# Replacements in a minibinder against a Eubacteriales metallophosphoesterase

The target was a metallophosphoesterase from Eubacteriales.

Target sequence: MIYITGDTHGEQSRFYDRRLLPDGVLTENDYLIVCGDFGYVFRNDTTERLFLNDLERLPYTVLFVDGNHENFNALYEFPTVEWHGGRVHKVRENILHLMRGEIYEIEGKTFFAMGGAYSIDGYMRTEGFSLWRQELPDKEEYENAAKNLKAHGFKVDYILTHTMPREMVLRFGKNPDAHEMELSGFLEWVMYETDFKHWYCGHWHADLDLTEKFTILWFDIRTIE

Starting binder sequence: RRRRRRRGRRRYEFEAIVPADDDDDDDDDDYEHVVVRIERDEDGDTFDMSFEIYDSDGNLIES

Structure prediction before any mutation:
């Protein structure tokens, strides 16, 4: 079973929802995908490590794309391993960061992951403590995404991001920020060039089917079938 | 605005004029000109992407 949700921001209750903990049913071969702003690798302090230890006891595997509220220096120090055809940072044995531009195969379905977003509140945060330069992709990450999409014939079953394509930002009724337009423009290019079944994102603090193929998630927990 | 496809290369481009700051900035008459270009070979491995922000005077302020 593959479940998906939006921003958790270090809040534990989502992971213990009754839908995710049917008695003795789920295993490490069942998944919850978090669409960015995971929030358990942010302050990099004792409290967060205790929360990660609690999440490590979950019977299922947690997967997350990165958002704009992650400690990227701490995140990138975790081991990089090959997992289901792509690279991940292994935060714990059952807690895996889906790296930018990677494509994974899970339960016979392909997933393209492209984390990141722009922080409009970045002026209020301190770099190296609550704001990180890596919140937006670099050239190598964009090249990795394009390379992997091409190797898959620009066809995947699901796309997982934190922010969304420029056209979808406009459709949601927001103005795309100039500083995010590199990423939201790249994602718009992906949306036009790629054959996909469904796109899931977070970041925008809504539970909304924007189109038949495009969903913003926040608190909702959905099943990918 | 998109450019025409060239001989075995695909090109995607847009240009946008946006307010200089969308977050509670009182100076809404400042606009940034944003350009994103993506180009790739259909048959090869090349992928080129550029991102440029220009101020209202036409000066490049980010790339």
């Amino acid at each position: 079973m593959i479940y998906i949700t939006g921003d958790t921001h270090g809040e534990q209750s989502r992971f213990y929802d009754r839908r995710l903990l049917p008695d003795g049913v789920l295993t490490e071969n069942d998944y919850l995908i978090v669409c960015g702003d995971f929030g358990y690798v942010f302050r990099n302090d004792t409290t967060e490590r205790l929360f990660l230890n609690d999440l490590e006891r979950l019977p299922y595997t947690v997967l997350f794309v990165d958002g704009n509220h992650e400690n990227f220096n701490a995140l990138y120090e975790f081991p990089t391993v090959e997992w289901h055809g792509g690279r991940v940072h292994k935060v714990r044995e059952n807690i895996l960061h889906l790296m930018r531009g990677e494509i994974y195969e899970i339960e016979g379905k392909t997933f393209f992951a492209m984390g990141g977003a722009y922080s409009i509140d970045g002026y209020m945060r301190t770099e190296g403590f609550s704001l990180w330069r890596q919140e937006l992709p670099d050239k190598e990450e964009y090249e990795n995404a394009a390379k992997n999409l091409k190797a898959h014939g620009f066809k995947v079953d699901y796309i997982l991001t934190h922010t969304m394509p420029r056209e979808m930002v406009l459709r949601f009724g927001k103005n795309p920020d100039a500083h995010e337009m590199e990423l939201s423009g790249f994602l718009e290019w992906v949306m036009y060039e790629t054959d996909f079944k469904h796109w899931y994102c977070g970041h925008w603090h809504a539970d909304l089917d924007l189109t038949e193929k495009f969903t913003i998630l926040w608190f909702d927990i959905r099943t990918i079938e | 605005r998109r450019r025409r496809r060239r001989r075995g290369r695909r090109r995607y481009e847009f240009e946008a004029i946006v307010p200089a700051d969308d977050d509670d900035d009182d100076d809404d008459d400042d606009y940034e000109h944003v350009v994103v270009r993506i180009e790739r070979d259909e048959d090869g491995d090349t992928f080129d992407m550029s991102f440029e922000i220009y101020d209202s005077d036409g000066n490049l302020i980010e790339s």

All structures and changes in binding were computed, not measured.

## Trial 1: R10H and A16D

On the starting binder's second strand, R10 formed a salt bridge with target E193, and A16 lay against target M181. Replacing both was predicted to be harmful. The variant could not be placed reliably on the target, but histidine may have lost the charge pairing, and aspartate may have suited the nonpolar methionine poorly. The starting design remained the parent.

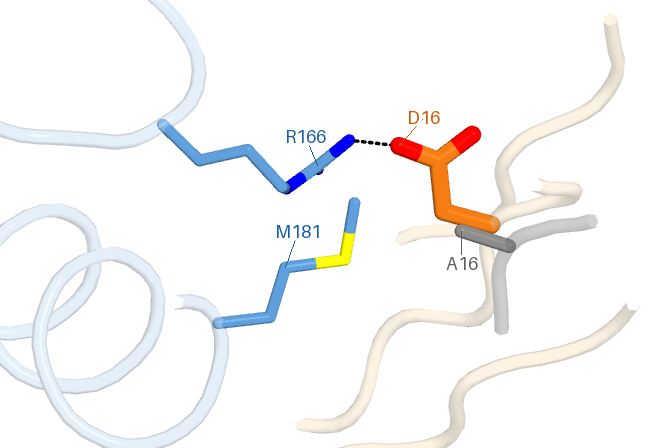
A16D, with the old side chain in gray, the new one in orange, and target R166 and M181 in blue. Here and below, any dashes link polar atoms that lie close in one sampled model; some don't hold up in repeat predictions, and the text doesn't count them.

## Trial 2: F14N and I38W

Binder F14 touched target R166, M181 and G185, while I38, on the third strand, rested on target F186 and W189. Predicted affinity was far lower than the parent's, and no dependable pose emerged. Asparagine may have offered too little nonpolar surface, or tryptophan may have crowded the target's aromatic rings.

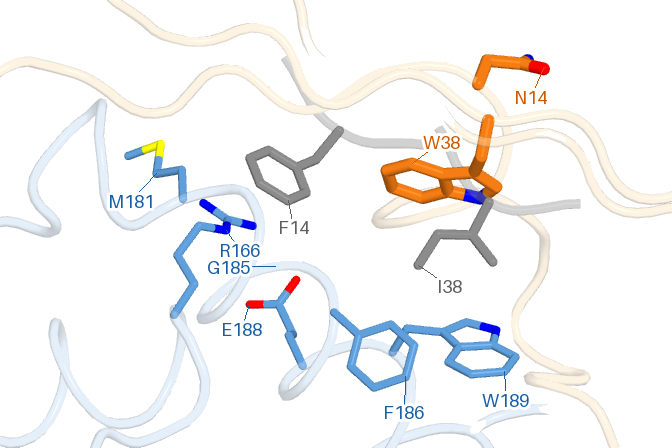
F14N and I38W laid onto the parent's pose, near target R166, M181, F186 and W189.

## Trial 3: E39D and F51K

Binder E39 had no stable target contact, whereas F51, on the fourth strand, lay against target M181 and E182. The modelled interaction became much weaker, with no clear binding position. Introducing a charge at the interface seemed the likelier cause, although the two replacements were not separated.

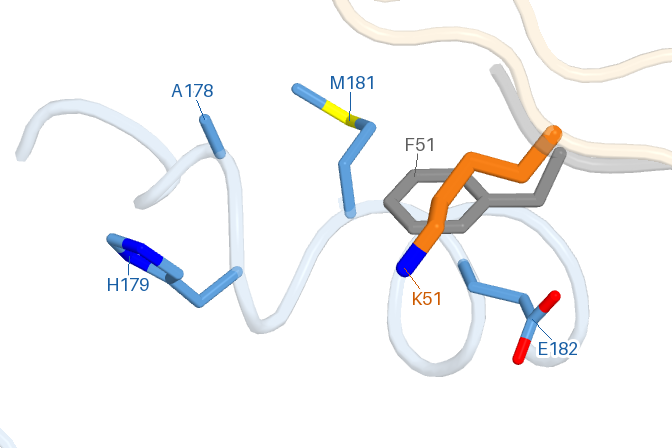
F51K beside target A178, H179, M181 and E182.

## Trial 4: V34I and F51R

Binder V34 touched target A178 and shared target M181 with F51. This pair of replacements was predicted to be very harmful, and the complex was poorly defined. Nearby target E182 might have seemed a partner for a positive charge, but neither the lysine nor the arginine variant supported that idea. The extra bulk of I34 could also have contributed.

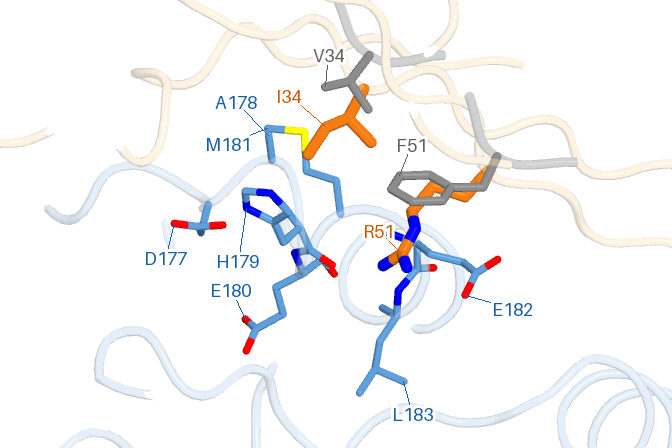
V34I and F51R laid onto the parent's pose, near target A178, H179, M181 and E182.

## Trial 5: D45A and F51L

The binder loop residue D45 formed a salt bridge with target K150, and F51 contacted target M181 and E182. With both replaced, predicted affinity fell far below the parent's. No trustworthy pose was available. Alanine could not keep the salt bridge, and branched leucine may have fitted poorly where a flat ring had been.

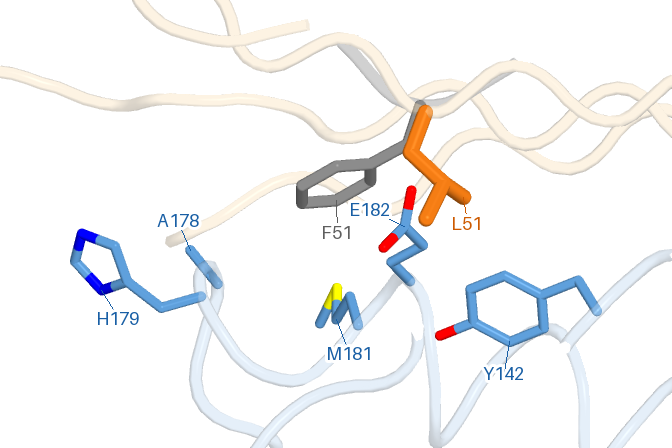
F51L laid onto the parent's pose, near target Y142, H179, M181 and E182.

## Trial 6: Y12W and I38V

Binder Y12 hydrogen-bonded to target E188 and leaned on W189 and Y192, while binder I38 covered target F186 and W189. The modelled interaction was much weaker, and its geometry uncertain. Though conservative, these replacements removed a hydrogen-bonding hydroxyl and trimmed a nonpolar side chain, either of which could have mattered.

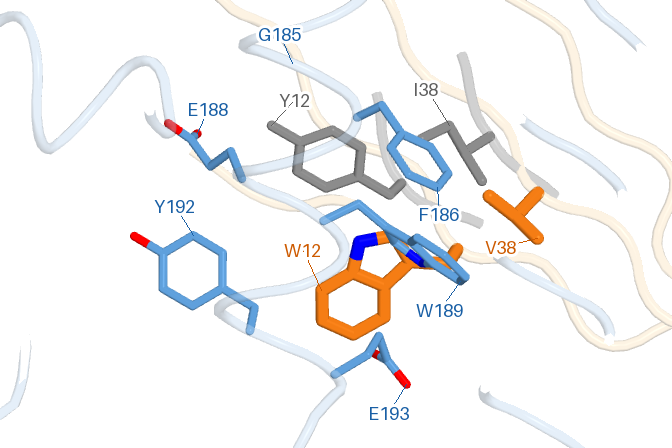
Y12W and I38V beside target F186, E188, W189 and Y192.

## Trial 7: V36I and G44V

Binder V36 only grazed target M181 and E182, and the backbone of binder G44 hydrogen-bonded to target K150. Predicted affinity was lower, with no reliable placement. Glycine allows backbone angles that valine resists, so strain in the loop was one possible cause.

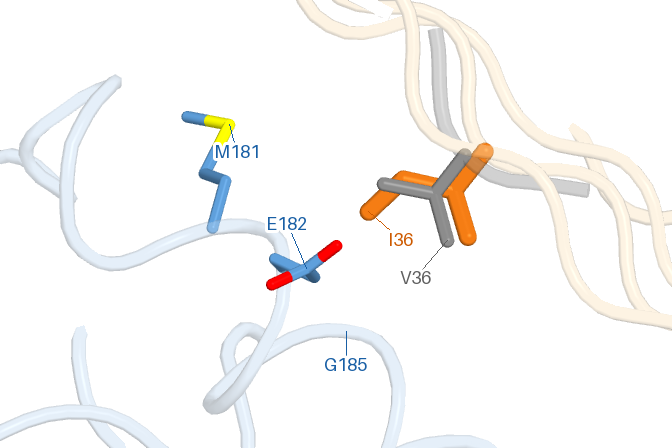
V36I beside target M181, E182 and G185.

## Trial 8: Y12L and G44D

These replacements altered two hydrogen-bonding binder residues, Y12, paired with target E188, and G44, paired with target K150. Together they were predicted to be very harmful. The new contacts could not be established, but leucine lacked tyrosine's ring and hydroxyl, and the loop may again have missed its glycine.

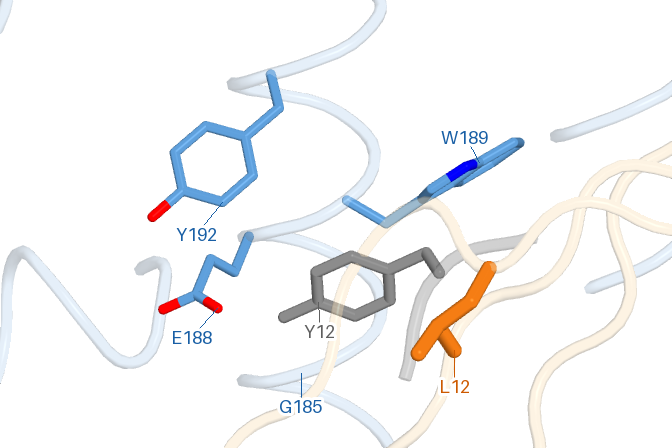
Y12L laid onto the parent's pose, near target G185, E188, W189 and Y192.

## Trial 9: R2V and M49L

Binder R2 made no lasting target contact, while M49 sat among target Y142, E182 and F186. The modelled interaction got much weaker, so the starting design was still the parent. Without a credible pose the reason stayed open, though leucine's forked end may have been a poor shape for that site.

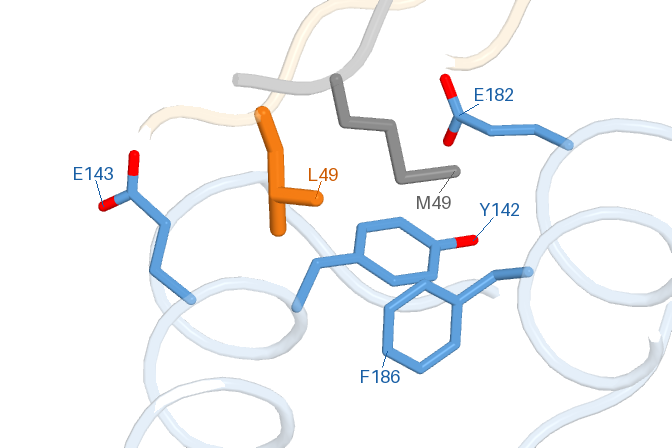
M49L beside target Y142, E143, E182 and F186.

## Trial 10: R3M and D22P

Neither R3, on the binder's first strand, nor D22, in a loop, touched the target consistently. Predicted affinity was higher, and this variant became the parent. M3 settled against target Y192 and E193, P22 made no stable contact, and binder D45 lost its salt bridge with target K150. The gain could have come from methionine's packing, from proline stiffening the loop, or both.

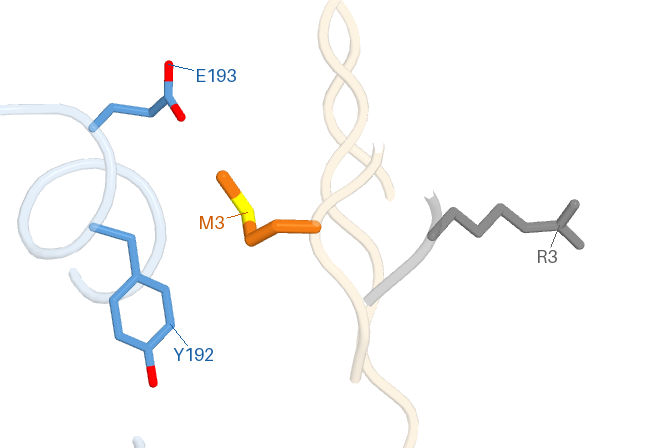
R3M near target Y192 and E193, with the old binder laid onto the new pose.

## Trial 11: M3R and M49F

Binder M3, lying on target Y192 and E193, reverted to arginine, and M49, between target Y142, E182 and F186, became phenylalanine. The combination was predicted to be very harmful and gave no settled pose. The reversal may have undone useful packing, and a rigid ring may have been too bulky at position 49.

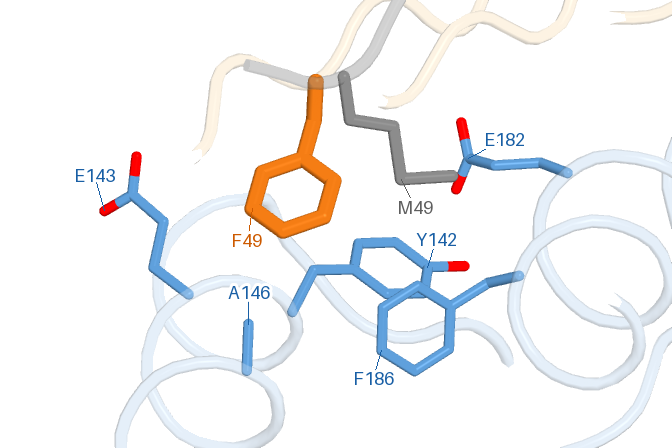
M49F beside target Y142, A146, E182 and F186.

## Trial 12: R40K and D43M

Binder R40 rested on target F154 and formed a salt bridge with E193, while binder D43 just brushed target K150. Predicted affinity was far lower than the parent's, and the binding position was unclear. Lysine kept the charge but perhaps not arginine's packing, and losing aspartate may have unsettled the loop.

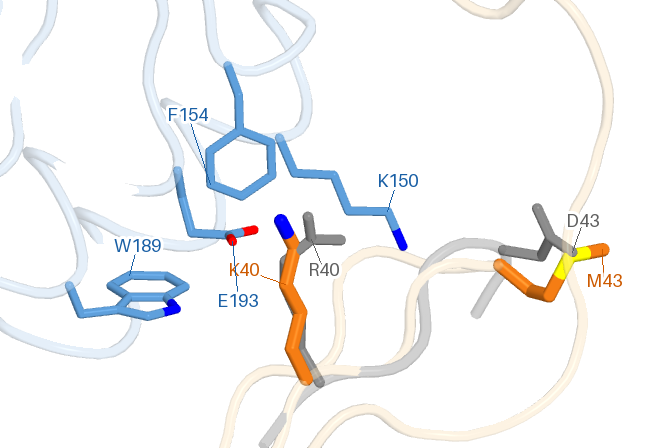
R40K and D43M laid onto the parent's pose, near target K150, F154, W189 and E193.

## Trial 13: F14L and R40M

Binder F14 had contacted target R166, M181 and G185, and R40 had engaged target F154 and E193. The modelled interaction got stronger, and both replacements were carried forward.

L14 kept the contacts with R166 and M181. M40 gave up the salt bridge but nestled among target A146, K150, F154 and W189, suggesting that this largely nonpolar patch valued packing over charge. Elsewhere, binder R10 gained contact with F154 and a hydrogen bond to the E193 backbone, binder Y12 reached G185, and binder G44 lost its hydrogen bond to K150. Neither replacement was tested alone.

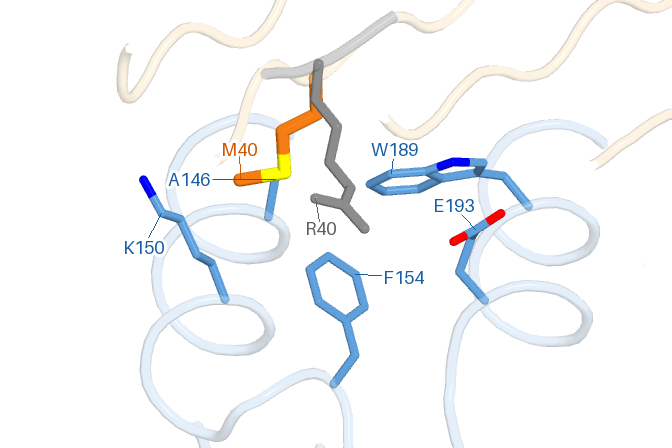
R40M among target A146, K150, F154, W189 and E193.

## Trial 14: M3H and L14Y

In this parent, M3 no longer held a stable target contact, and L14 touched target R166 and M181. The replacements were predicted to be very harmful. H3 likewise had no regular partner, and Y14 touched the same two residues. Binder G44 regained its bond to target K150, while binder F51 lost a contact with target H179. These small shifts did not explain so large a drop, though tyrosine's hydroxyl may have been poorly accommodated.

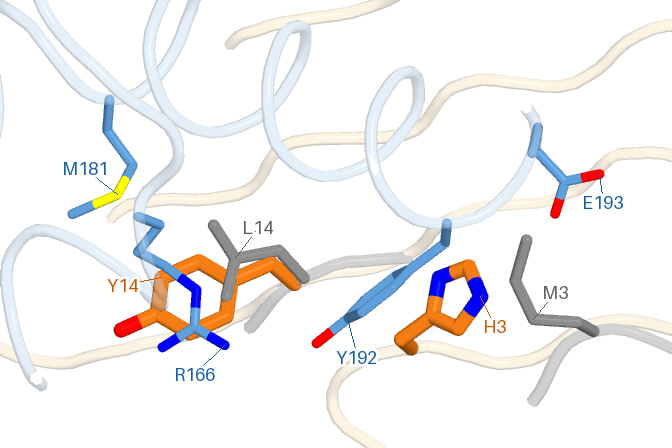
M3H and L14Y with target R166, M181, Y192 and E193.

## Trial 15: E32Y and M49I

Binder E32, on the third strand, touched target A178, and M49 contacted target Y142, E182 and F186. The pair was predicted to be helpful and became the new parent.

Y32 spanned target A178 and H179, while I49 kept methionine's three partners. Binder V18 gained contact with target M181, and binder P19 and P22 reached target N175, the latter through a backbone hydrogen bond. Binder A16 lost contact with M181, and R10 lost its bond to the E193 backbone. Broader coverage around N175 to H179 plausibly helped, but isoleucine's share was unknown.

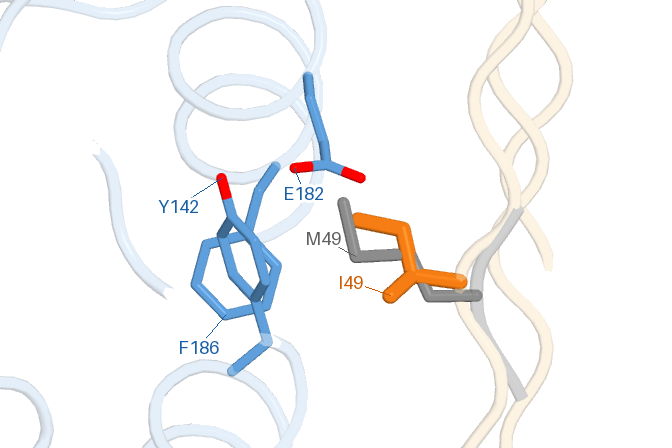
M49I beside target Y142, E182 and F186.

## Trial 16: V35E and F51S

Binder V35 had no consistent target contact, while F51 lay against target H179, M181 and E182. Predicted affinity was about unchanged, and the parent was retained. S51 touched and hydrogen-bonded to E182, and binder V36 gained contacts with M181 and E182. These may have offset the missing ring, which was dispensable in this variant. The earlier losses involving position 51 could have reflected the particular side chains, their companion replacements or the different parent.

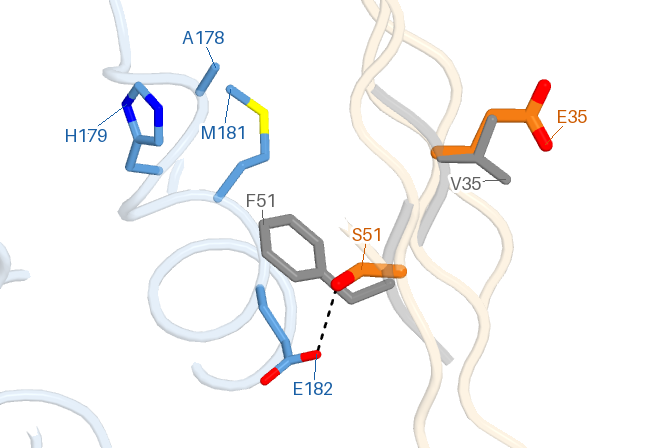
V35E and F51S with target A178, H179, M181 and E182.

## Trial 17: R10K and D26S

Binder R10 lay along target F154, W189 and E193, forming a salt bridge with the last, while loop residue D26 had no stable target partner. The replacements were predicted to be harmless but brought no clear gain and were not kept. K10 reproduced arginine's contacts, suggesting that either long, positive side chain could serve. Binder D43 lost a backbone hydrogen bond to target K150 at no evident cost.

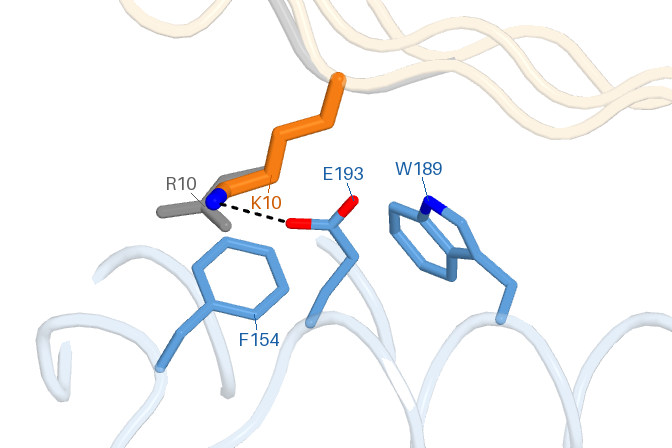
R10K beside target F154, W189 and E193.

## The design with R3M, F14L, D22P, E32Y, R40M and M49I

The best design came from trial 15, with predicted affinity far higher than the starting binder's and a confidently modelled interface.

Final binder sequence: RRMRRRRGRRRYELEAIVPADPDDDDDDDDYYHVVVRIEMDEDGDTFDISFEIYDSDGNLIES

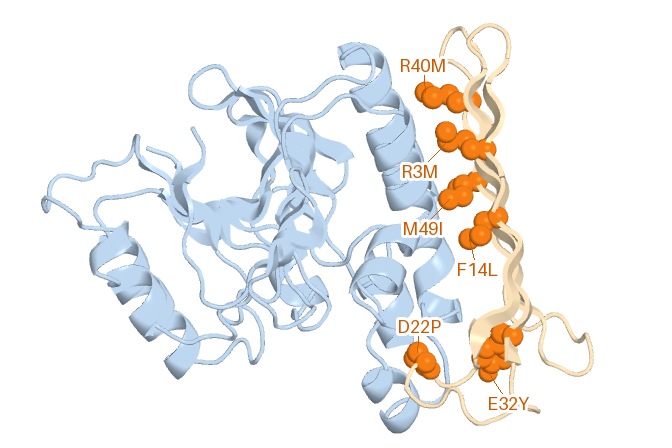
The whole final complex, with the target in pale blue, the binder in pale orange and the side chains that differ from the start as orange spheres.

The predictions favored binder strands presenting mostly nonpolar side chains to the target's helices. Binder I38, M40, F47 and I49 covered the patch formed by target Y142, A146, F154, F186 and W189. Binder L14, V18, Y32, V34, F51 and I53 covered target A178, H179 and M181, with P19 and P22 extending to N175. Alongside this packing, the better designs kept tyrosine at position 12 to hydrogen-bond with target E188, and arginine or lysine at 10 to pair with target E193.

Shape appeared to matter as well as hydrophobicity: methionine or isoleucine suited position 49, whereas variants with leucine or phenylalanine fared poorly. Position 51 accepted phenylalanine or serine. The predictions disfavored variants with lysine, arginine or leucine there, asparagine or tyrosine at 14, aspartate at 16, or replacements of Y12, I38 or G44. Because every trial changed two residues, each of these preferences remained an inference.